# Mutating a minibinder against a Bacillus zinc ribbon protein

The target is a zinc ribbon domain-containing protein from Bacillus.

Target sequence: MEHYFCQSCGMPMTSELFGTEKDGGNSRDYCIYCYENGAYTHPDATLKDMIEICVPYIKEEGKTEAEARALLSRTLPYLKRWAAAQTEGGQGR

Starting binder: SHRNLSKEQRGQLMHKYFKELFKAVKTGDDDVIIKAAYDILDEAAKKFSAETLERLHEHMRKFVKKFPKVLAKLDARFKERKKEAEALDQ

Structure prediction before any mutation:
């Protein structure tokens, strides 16, 4: 079983959820909601913005809002998108 | 029924909707945000139970709280769509 997680939002991806590269090929790193035609769909979103976008998803998994924020705050910064953005003095907002 | 989506399916739709809403909010344009909010609520009312639709509405209000015209339109549309979802739940 292949296990792919979006490196922008952290969500698990089935093959139907892979994002697309500029040439139309599938991305194994990013989901269709975060990455389309070779670019982030929301290139100006901060890590803090992405946490807020994901909270409703995590709450549907059964966590409280506080638990969702805590989980996202400790997991998203290590994803490829956010780790690369933070190499120059940035911190998750 | 197909309206009672799994936790995973509900979560994926929530994620999709809030990425769409975030994109609209970033424009700062009330009419763009209202259109996105209507599109989200109209789709969600057909797919979510009324209870899930209510949770969606609560979170949408947080994203648009700085846009009073949008907030008023969102709340009015939600009331209409909640009635529709309640009828479909039966």
């Amino acid at each position: 079983m292949e296990h792919y997680f979006c490196q922008s939002c952290g969500m698990p991806m089935t093959s139907e959820l892979f994002g697309t590269e500029k040439d139309g090929g599938n991305s194994r790193d990013y989901c269709i909601y975060c990455y389309e035609n070779g670019a982030y769909t929301h290139p100006d979103a901060t890590l803090k913005d992405m946490i807020e976008i994901c909270v409703p998803y995590i709450k549907e998994e059964g966590k409280t809002e506080a638990e969702a924020r805590a989980l996202l705050s400790r997991t998203l910064p290590y994803l490829k998108r956010w780790a690369a953005a933070q190499t120059e003095g940035g911190q998750g907002r | 029924s197909h309206r009672n989506l799994s936790k995973e399916q509900r979560g994926q739709l929530m994620h999709k909707y809030f990425k769409e809403l975030f994109k609209a909010v970033k424009t700062g344009d009330d009419d763009v945000i209202i259109k996105a909010a209507y599109d989200i609520l109209d789709e969600a009312a057909k797919k979510f139970s009324a209870e899930t639709l209510e949770r969606l509405h609560e979170h949408m209000r947080k994203f648009v709280k700085k846009f009073p015209k949008v907030l008023a339109k969102l709340d009015a549309r939600f009331k209409e769509r909640k009635k529709e979802a309640e009828a479909l739940d039966q």

Every structure and outcome here is a computed prediction, and none has been measured at the bench.

## K7->R

The starting binder is the first template, the design each mutant is built from and compared with. Its K7, on helix 1, only grazes target E60 and E61. K7->R is predicted to be very harmful. No reliable binding pose remains, which such marginal contacts do not explain.

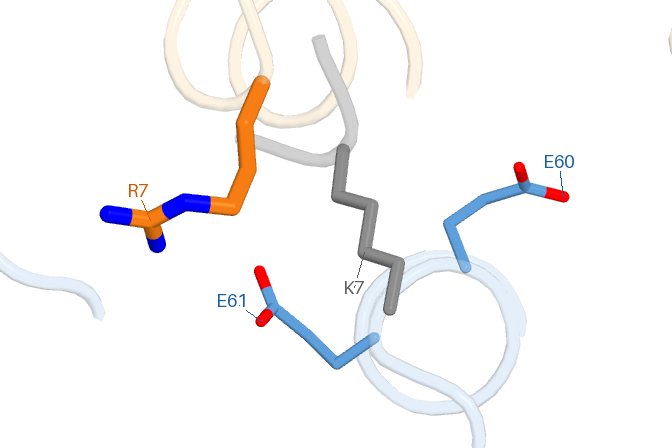
K7->R overlaid on the template's pose near target E60 and E61, with the old side chain gray, the new one orange and target residues blue. Here and below, any dashes link polar atoms that lie close in one sampled model; some don't hold up in repeat predictions, and the text doesn't count them.

## F18->H

Binder F18, also on helix 1, rests against target I53 and P56. Histidine here is predicted to be harmless, though no better, so the template stays. H18 keeps P56 but loses I53, and binder K23 leaves target H42, suggesting that neither lost contact is essential.

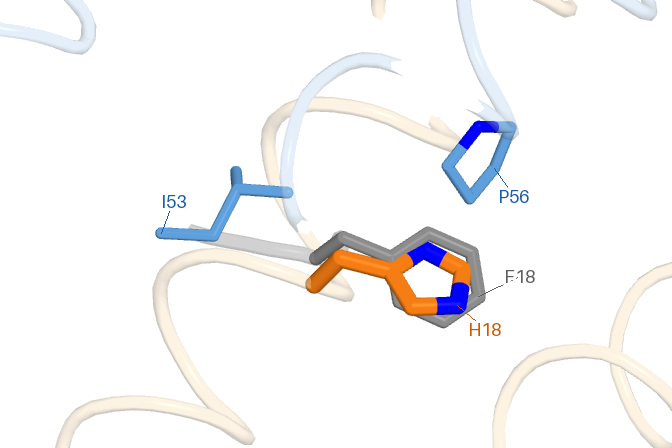
F18->H beside target I53 and P56.

## Q12->S and F18->L

This mutant shortens binder Q12, which brushes target L17, Y33 and Y57, and replaces the F18 ring over target I53 and P56. The pair is predicted to be very harmful. The binder has no dependable placement, and either mutation could be responsible.

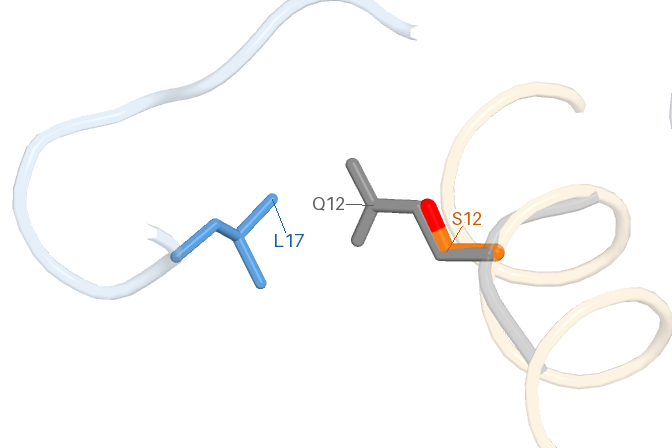
Q12->S overlaid on the template's pose near target L17.

## F18->Y and K26->H

Binder F18 gains a hydroxyl beside target I53 and P56, while K26, just within reach of target D44, becomes histidine. Predictions mark this as severely harmful, leaving no credible pose from which to separate the two effects.

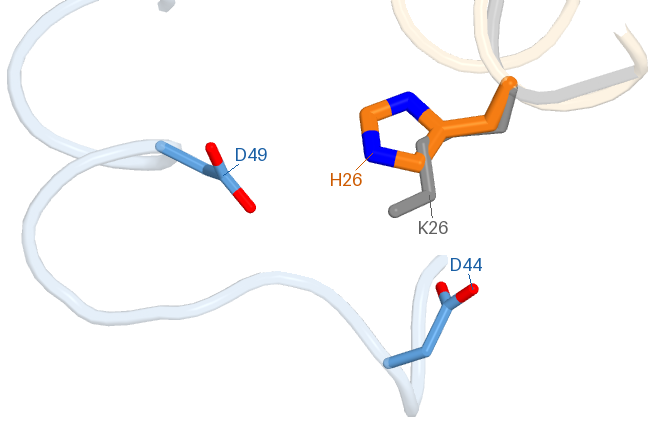
K26->H overlaid on the template's pose near target D44 and D49.

## M14->R and F18->S

Binder M14 lies against target P56 and E60, a helical turn from F18 on target I53 and P56. Making both polar is predicted to be very harmful. The pose becomes uncertain, perhaps because the target's P56 loses much of its nonpolar cover at once.

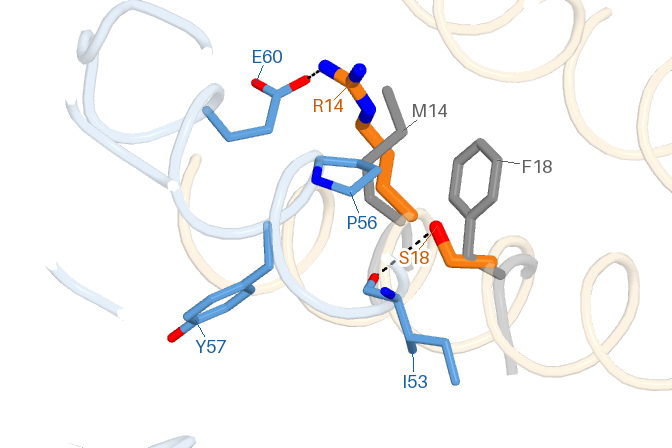
M14->R and F18->S with target I53, P56, Y57 and E60.

## Q12->P

Proline replaces binder Q12, lightly in touch with target L17, Y33 and Y57. The predicted effect is strongly harmful, with no settled pose. Proline lacks the backbone NH that a helix uses for hydrogen bonding, so it may distort helix 1.

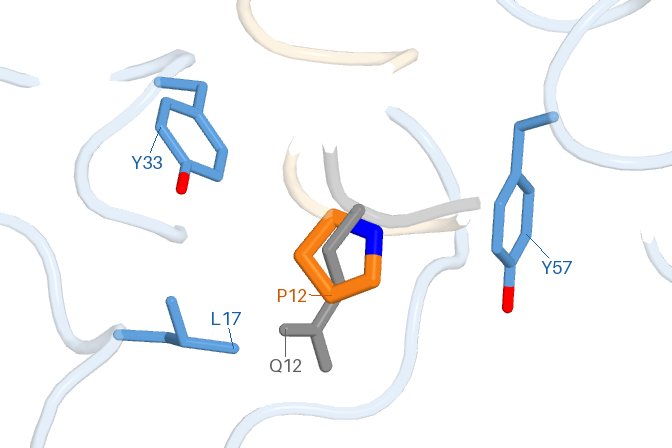
Q12->P overlaid on the template's pose near target L17, Y33 and Y57.

## H15->F and F18->M

Binder H15, on helix 1, meets target C9, M11 and Y33, and F18 covers target I53 and P56. Together these mutations are predicted to be helpful, and the mutant becomes the template.

F15 keeps the histidine's partners and adds target C34, M50, I53 and C54, while M18 retains I53 and P56. Binder Q12 settles against target M11, although binder K19 loses its backbone hydrogen bond to target H42. The phenyl ring plausibly suits this sulfur-rich, nonpolar pocket better than a polar imidazole, but this mutant alone cannot apportion the credit.

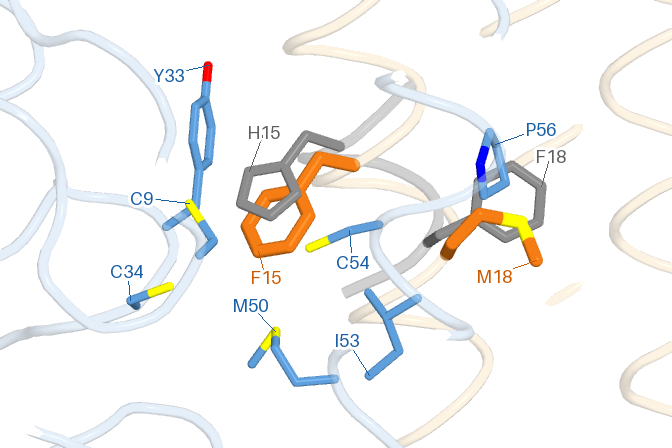
H15->F and F18->M among target C9, Y33, C34, M50, I53, C54 and P56.

## Q12->I and F22->V

Binder Q12 now packs against target M11, L17 and Y33, and F22, further along helix 1, spans target H42, A45, D49 and I53. This pair is predicted to be very harmful.

I12 loses L17, and V22 reaches only I53. Binder K19 shifts from target Y33 to I53, binder F63 leaves I53, and binder K26 gains a salt bridge to target D49. Valine looks too small to replace the ring, though I12 may share the blame.

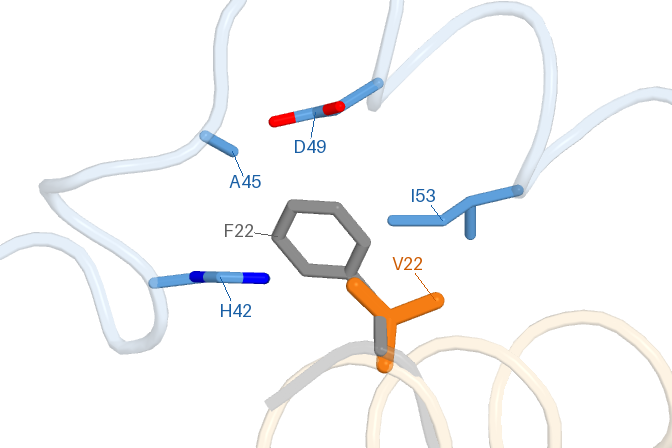
F22->V with target H42, A45, D49 and I53.

## R10->M and Q12->D

Binder R10 forms a salt bridge with target E60, while Q12 sits on target M11, L17 and Y33. Changing both is strongly harmful in the prediction, and no trustworthy pose emerges. Removing a charge pair and placing a carboxylate beside nonpolar residues could each contribute.

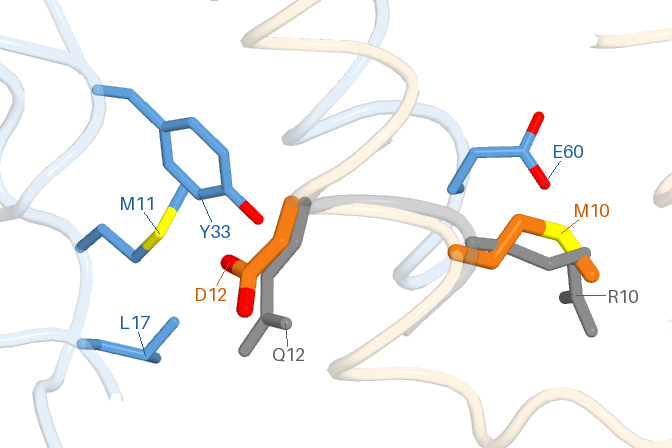
R10->M and Q12->D overlaid on the template's pose near target M11, L17, Y33 and E60.

## Q12->M and M18->Y

These mutations alter binder Q12, against target M11, L17 and Y33, and binder M18, against target I53 and P56. They are predicted to be very harmful, leaving the placement unresolved. Both mutants with Y18 fare badly, but neither isolates it.

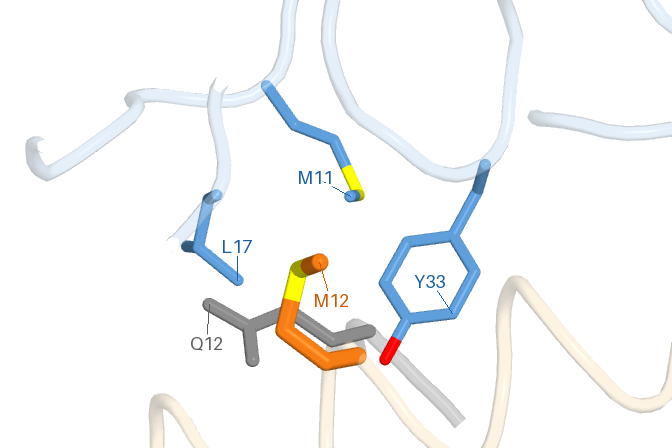
Q12->M beside target M11, L17 and Y33.

## Q12->W

Tryptophan takes the place of binder Q12 on target M11, L17 and Y33. The prediction is of a very harmful change. W12 keeps those partners and adds target C31, so the contacts do not explain the result: touching more of the target need not improve a design.

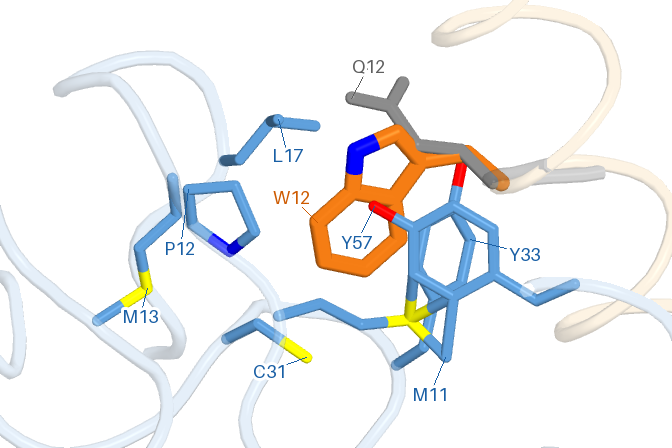
Q12->W with target residues including M11, L17, C31 and Y33.

## F15->H

Binder F15, enclosed by target C9, M11, Y33, C34, M50, I53 and C54, reverts to histidine while M18 stays. The reversal is predicted to be severely harmful, and the binder no longer docks convincingly. This isolates F15 as necessary to the earlier gain, probably through nonpolar packing, since M18 cannot deliver it alone.

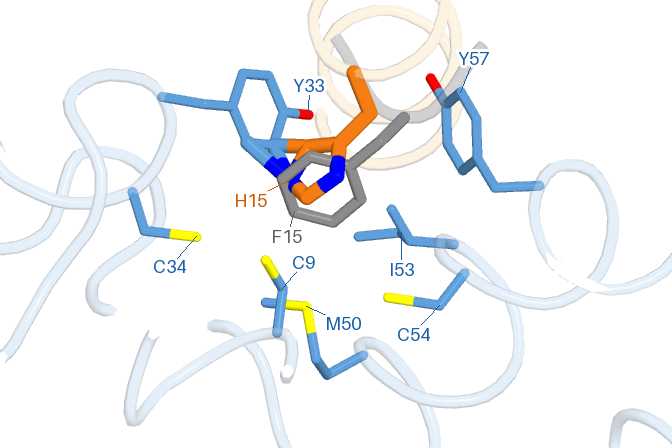
F15->H among target C9, Y33, C34, M50, I53, C54 and Y57.

## K7->Y and Q12->Y

Tyrosines replace binder K7, now resting on target E60 and E61, and binder Q12, on target M11, L17 and Y33. The combination is predicted to be very harmful. No clear pose survives; lost positive charge and added bulk are both possible causes.

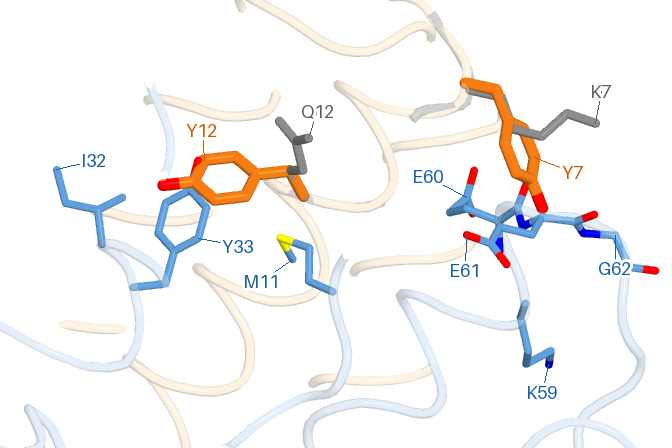
K7->Y and Q12->Y overlaid on the template's pose near target M11, Y33, E60 and E61.

## F15->Y

This mutation adds a hydroxyl to binder F15, in the pocket that includes target C9, C34, M50 and C54. It is predicted to be harmful, though less so than histidine. Y15 keeps the pocket contacts except M50. Both substitutions fit a site that prefers a wholly nonpolar ring.

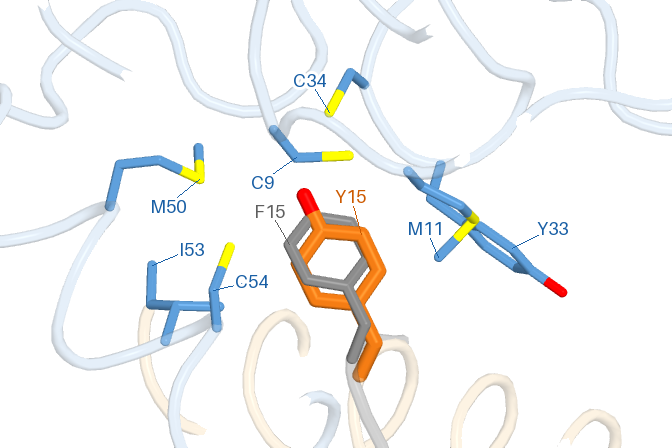
F15->Y among target C9, M11, Y33, C34, M50, I53 and C54.

## M14->Y

Binder M14, lying across target P56 and E60, becomes aromatic. A strongly harmful effect is predicted. Y14 touches the same residues, and binder K19 gains target I53, so lost contacts are not the explanation. A rigid ring may fit less well than flexible methionine.

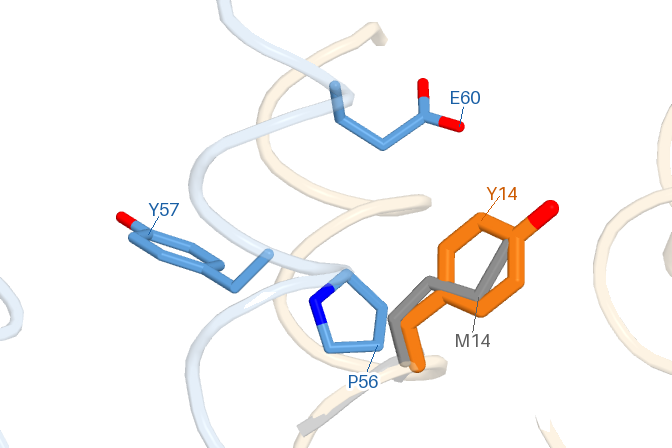
M14->Y beside target P56, Y57 and E60.

## K19->M

In the template, binder K19 on helix 1 leans only on target Y33. K19->M is predicted to be helpful, and this mutant becomes the template, carrying F15 and M18 with it.

M19 trades Y33 for target H42, M50 and I53, and the backbone hydrogen bond to H42 returns. Methionine has much of lysine's reach without its charge, which probably lets it settle into the nonpolar surface between binder F15 and F22.

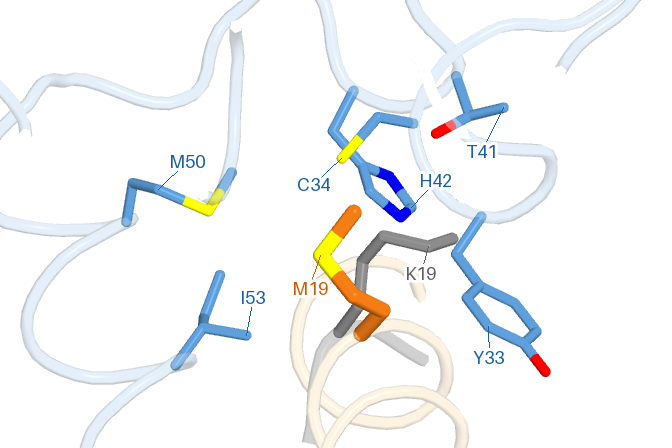
K19->M with target Y33, C34, T41, H42, M50 and I53.

## H59->L

On helix 3, binder H59 contacts target P56 and K59. Leucine here is predicted to be very harmful. It keeps only P56, and binder F22 loses target H42. Binder E8 now packs against and hydrogen bonds to target Y57, but lies near the like charge of target E61. These scattered changes suggest that H59 helps set how the whole binder sits.

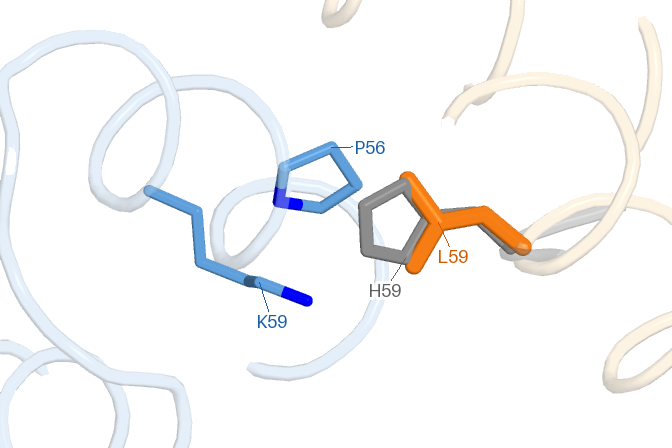
Binder H59->L beside target P56 and K59.

## K16->E

This mutation reverses the charge of binder K16, which lies against target Y33. It comes out as harmful in the prediction, even though E16 keeps that packing and adds a hydrogen bond to Y33. The ring may prefer a positive neighbor, but the contacts alone do not account for the decline.

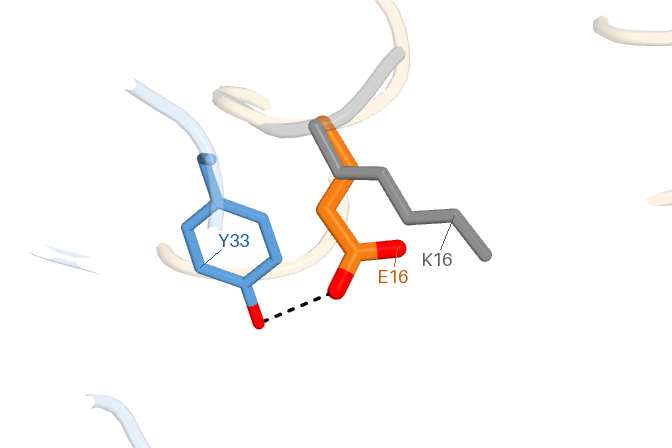
K16->E beside target Y33.

## R10->Q and R55->K

Binder R10 on helix 1 and R55 on helix 3 both form salt bridges with target E60. Replacing them is predicted to be very harmful. Q10 offers E60 only a hydrogen bond, and K55 scarcely reaches it. Losing the charge pairing is the likely cause, although each arginine's share is unknown.

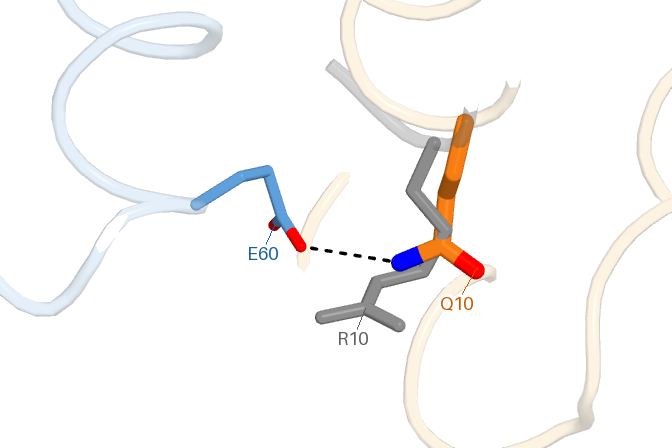
R10->Q beside target E60.

## The design with H15->F, F18->M and K19->M

The best design carries these three mutations. It is predicted to be far better than the starting binder, and its interface is modelled with confidence.

Final binder: SHRNLSKEQRGQLMFKYMMELFKAVKTGDDDVIIKAAYDILDEAAKKFSAETLERLHEHMRKFVKKFPKVLAKLDARFKERKKEAEALDQ

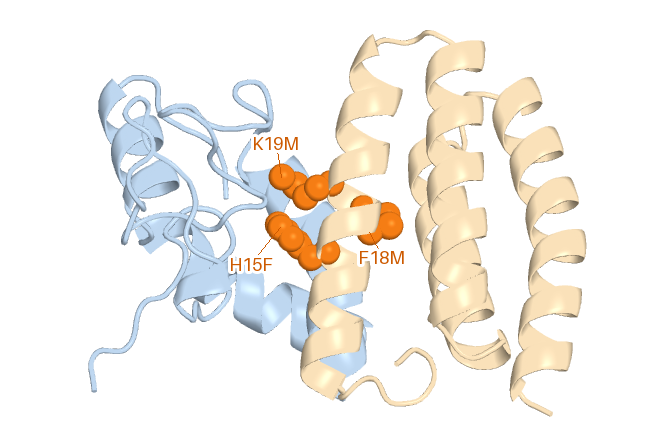
The final complex, with the target pale blue, the binder pale orange and side chains that differ from the start as orange spheres.

## What this target wants

The predictions favor a nonpolar ridge along binder helix 1. Phenylalanine at 15 fills the target pocket around C9, C34, M50 and C54, and methionine at 19 covers the adjoining H42, M50 and I53. Methionine is preferred over tyrosine at binder position 14, and a large ring at 22 looks useful, although that evidence comes from a double mutant. Position 18 allows some variation.

Around this ridge, the predictions favor keeping binder R10 and R55 paired with target E60, binder H59 against target P56 and K59, and binder K16 on target Y33. Binder K7 and Q12 are best retained, since every mutant altering either fares badly. The predictions argue against polar rings at 15, proline or tryptophan at 12, glutamate at 16 and leucine at 59.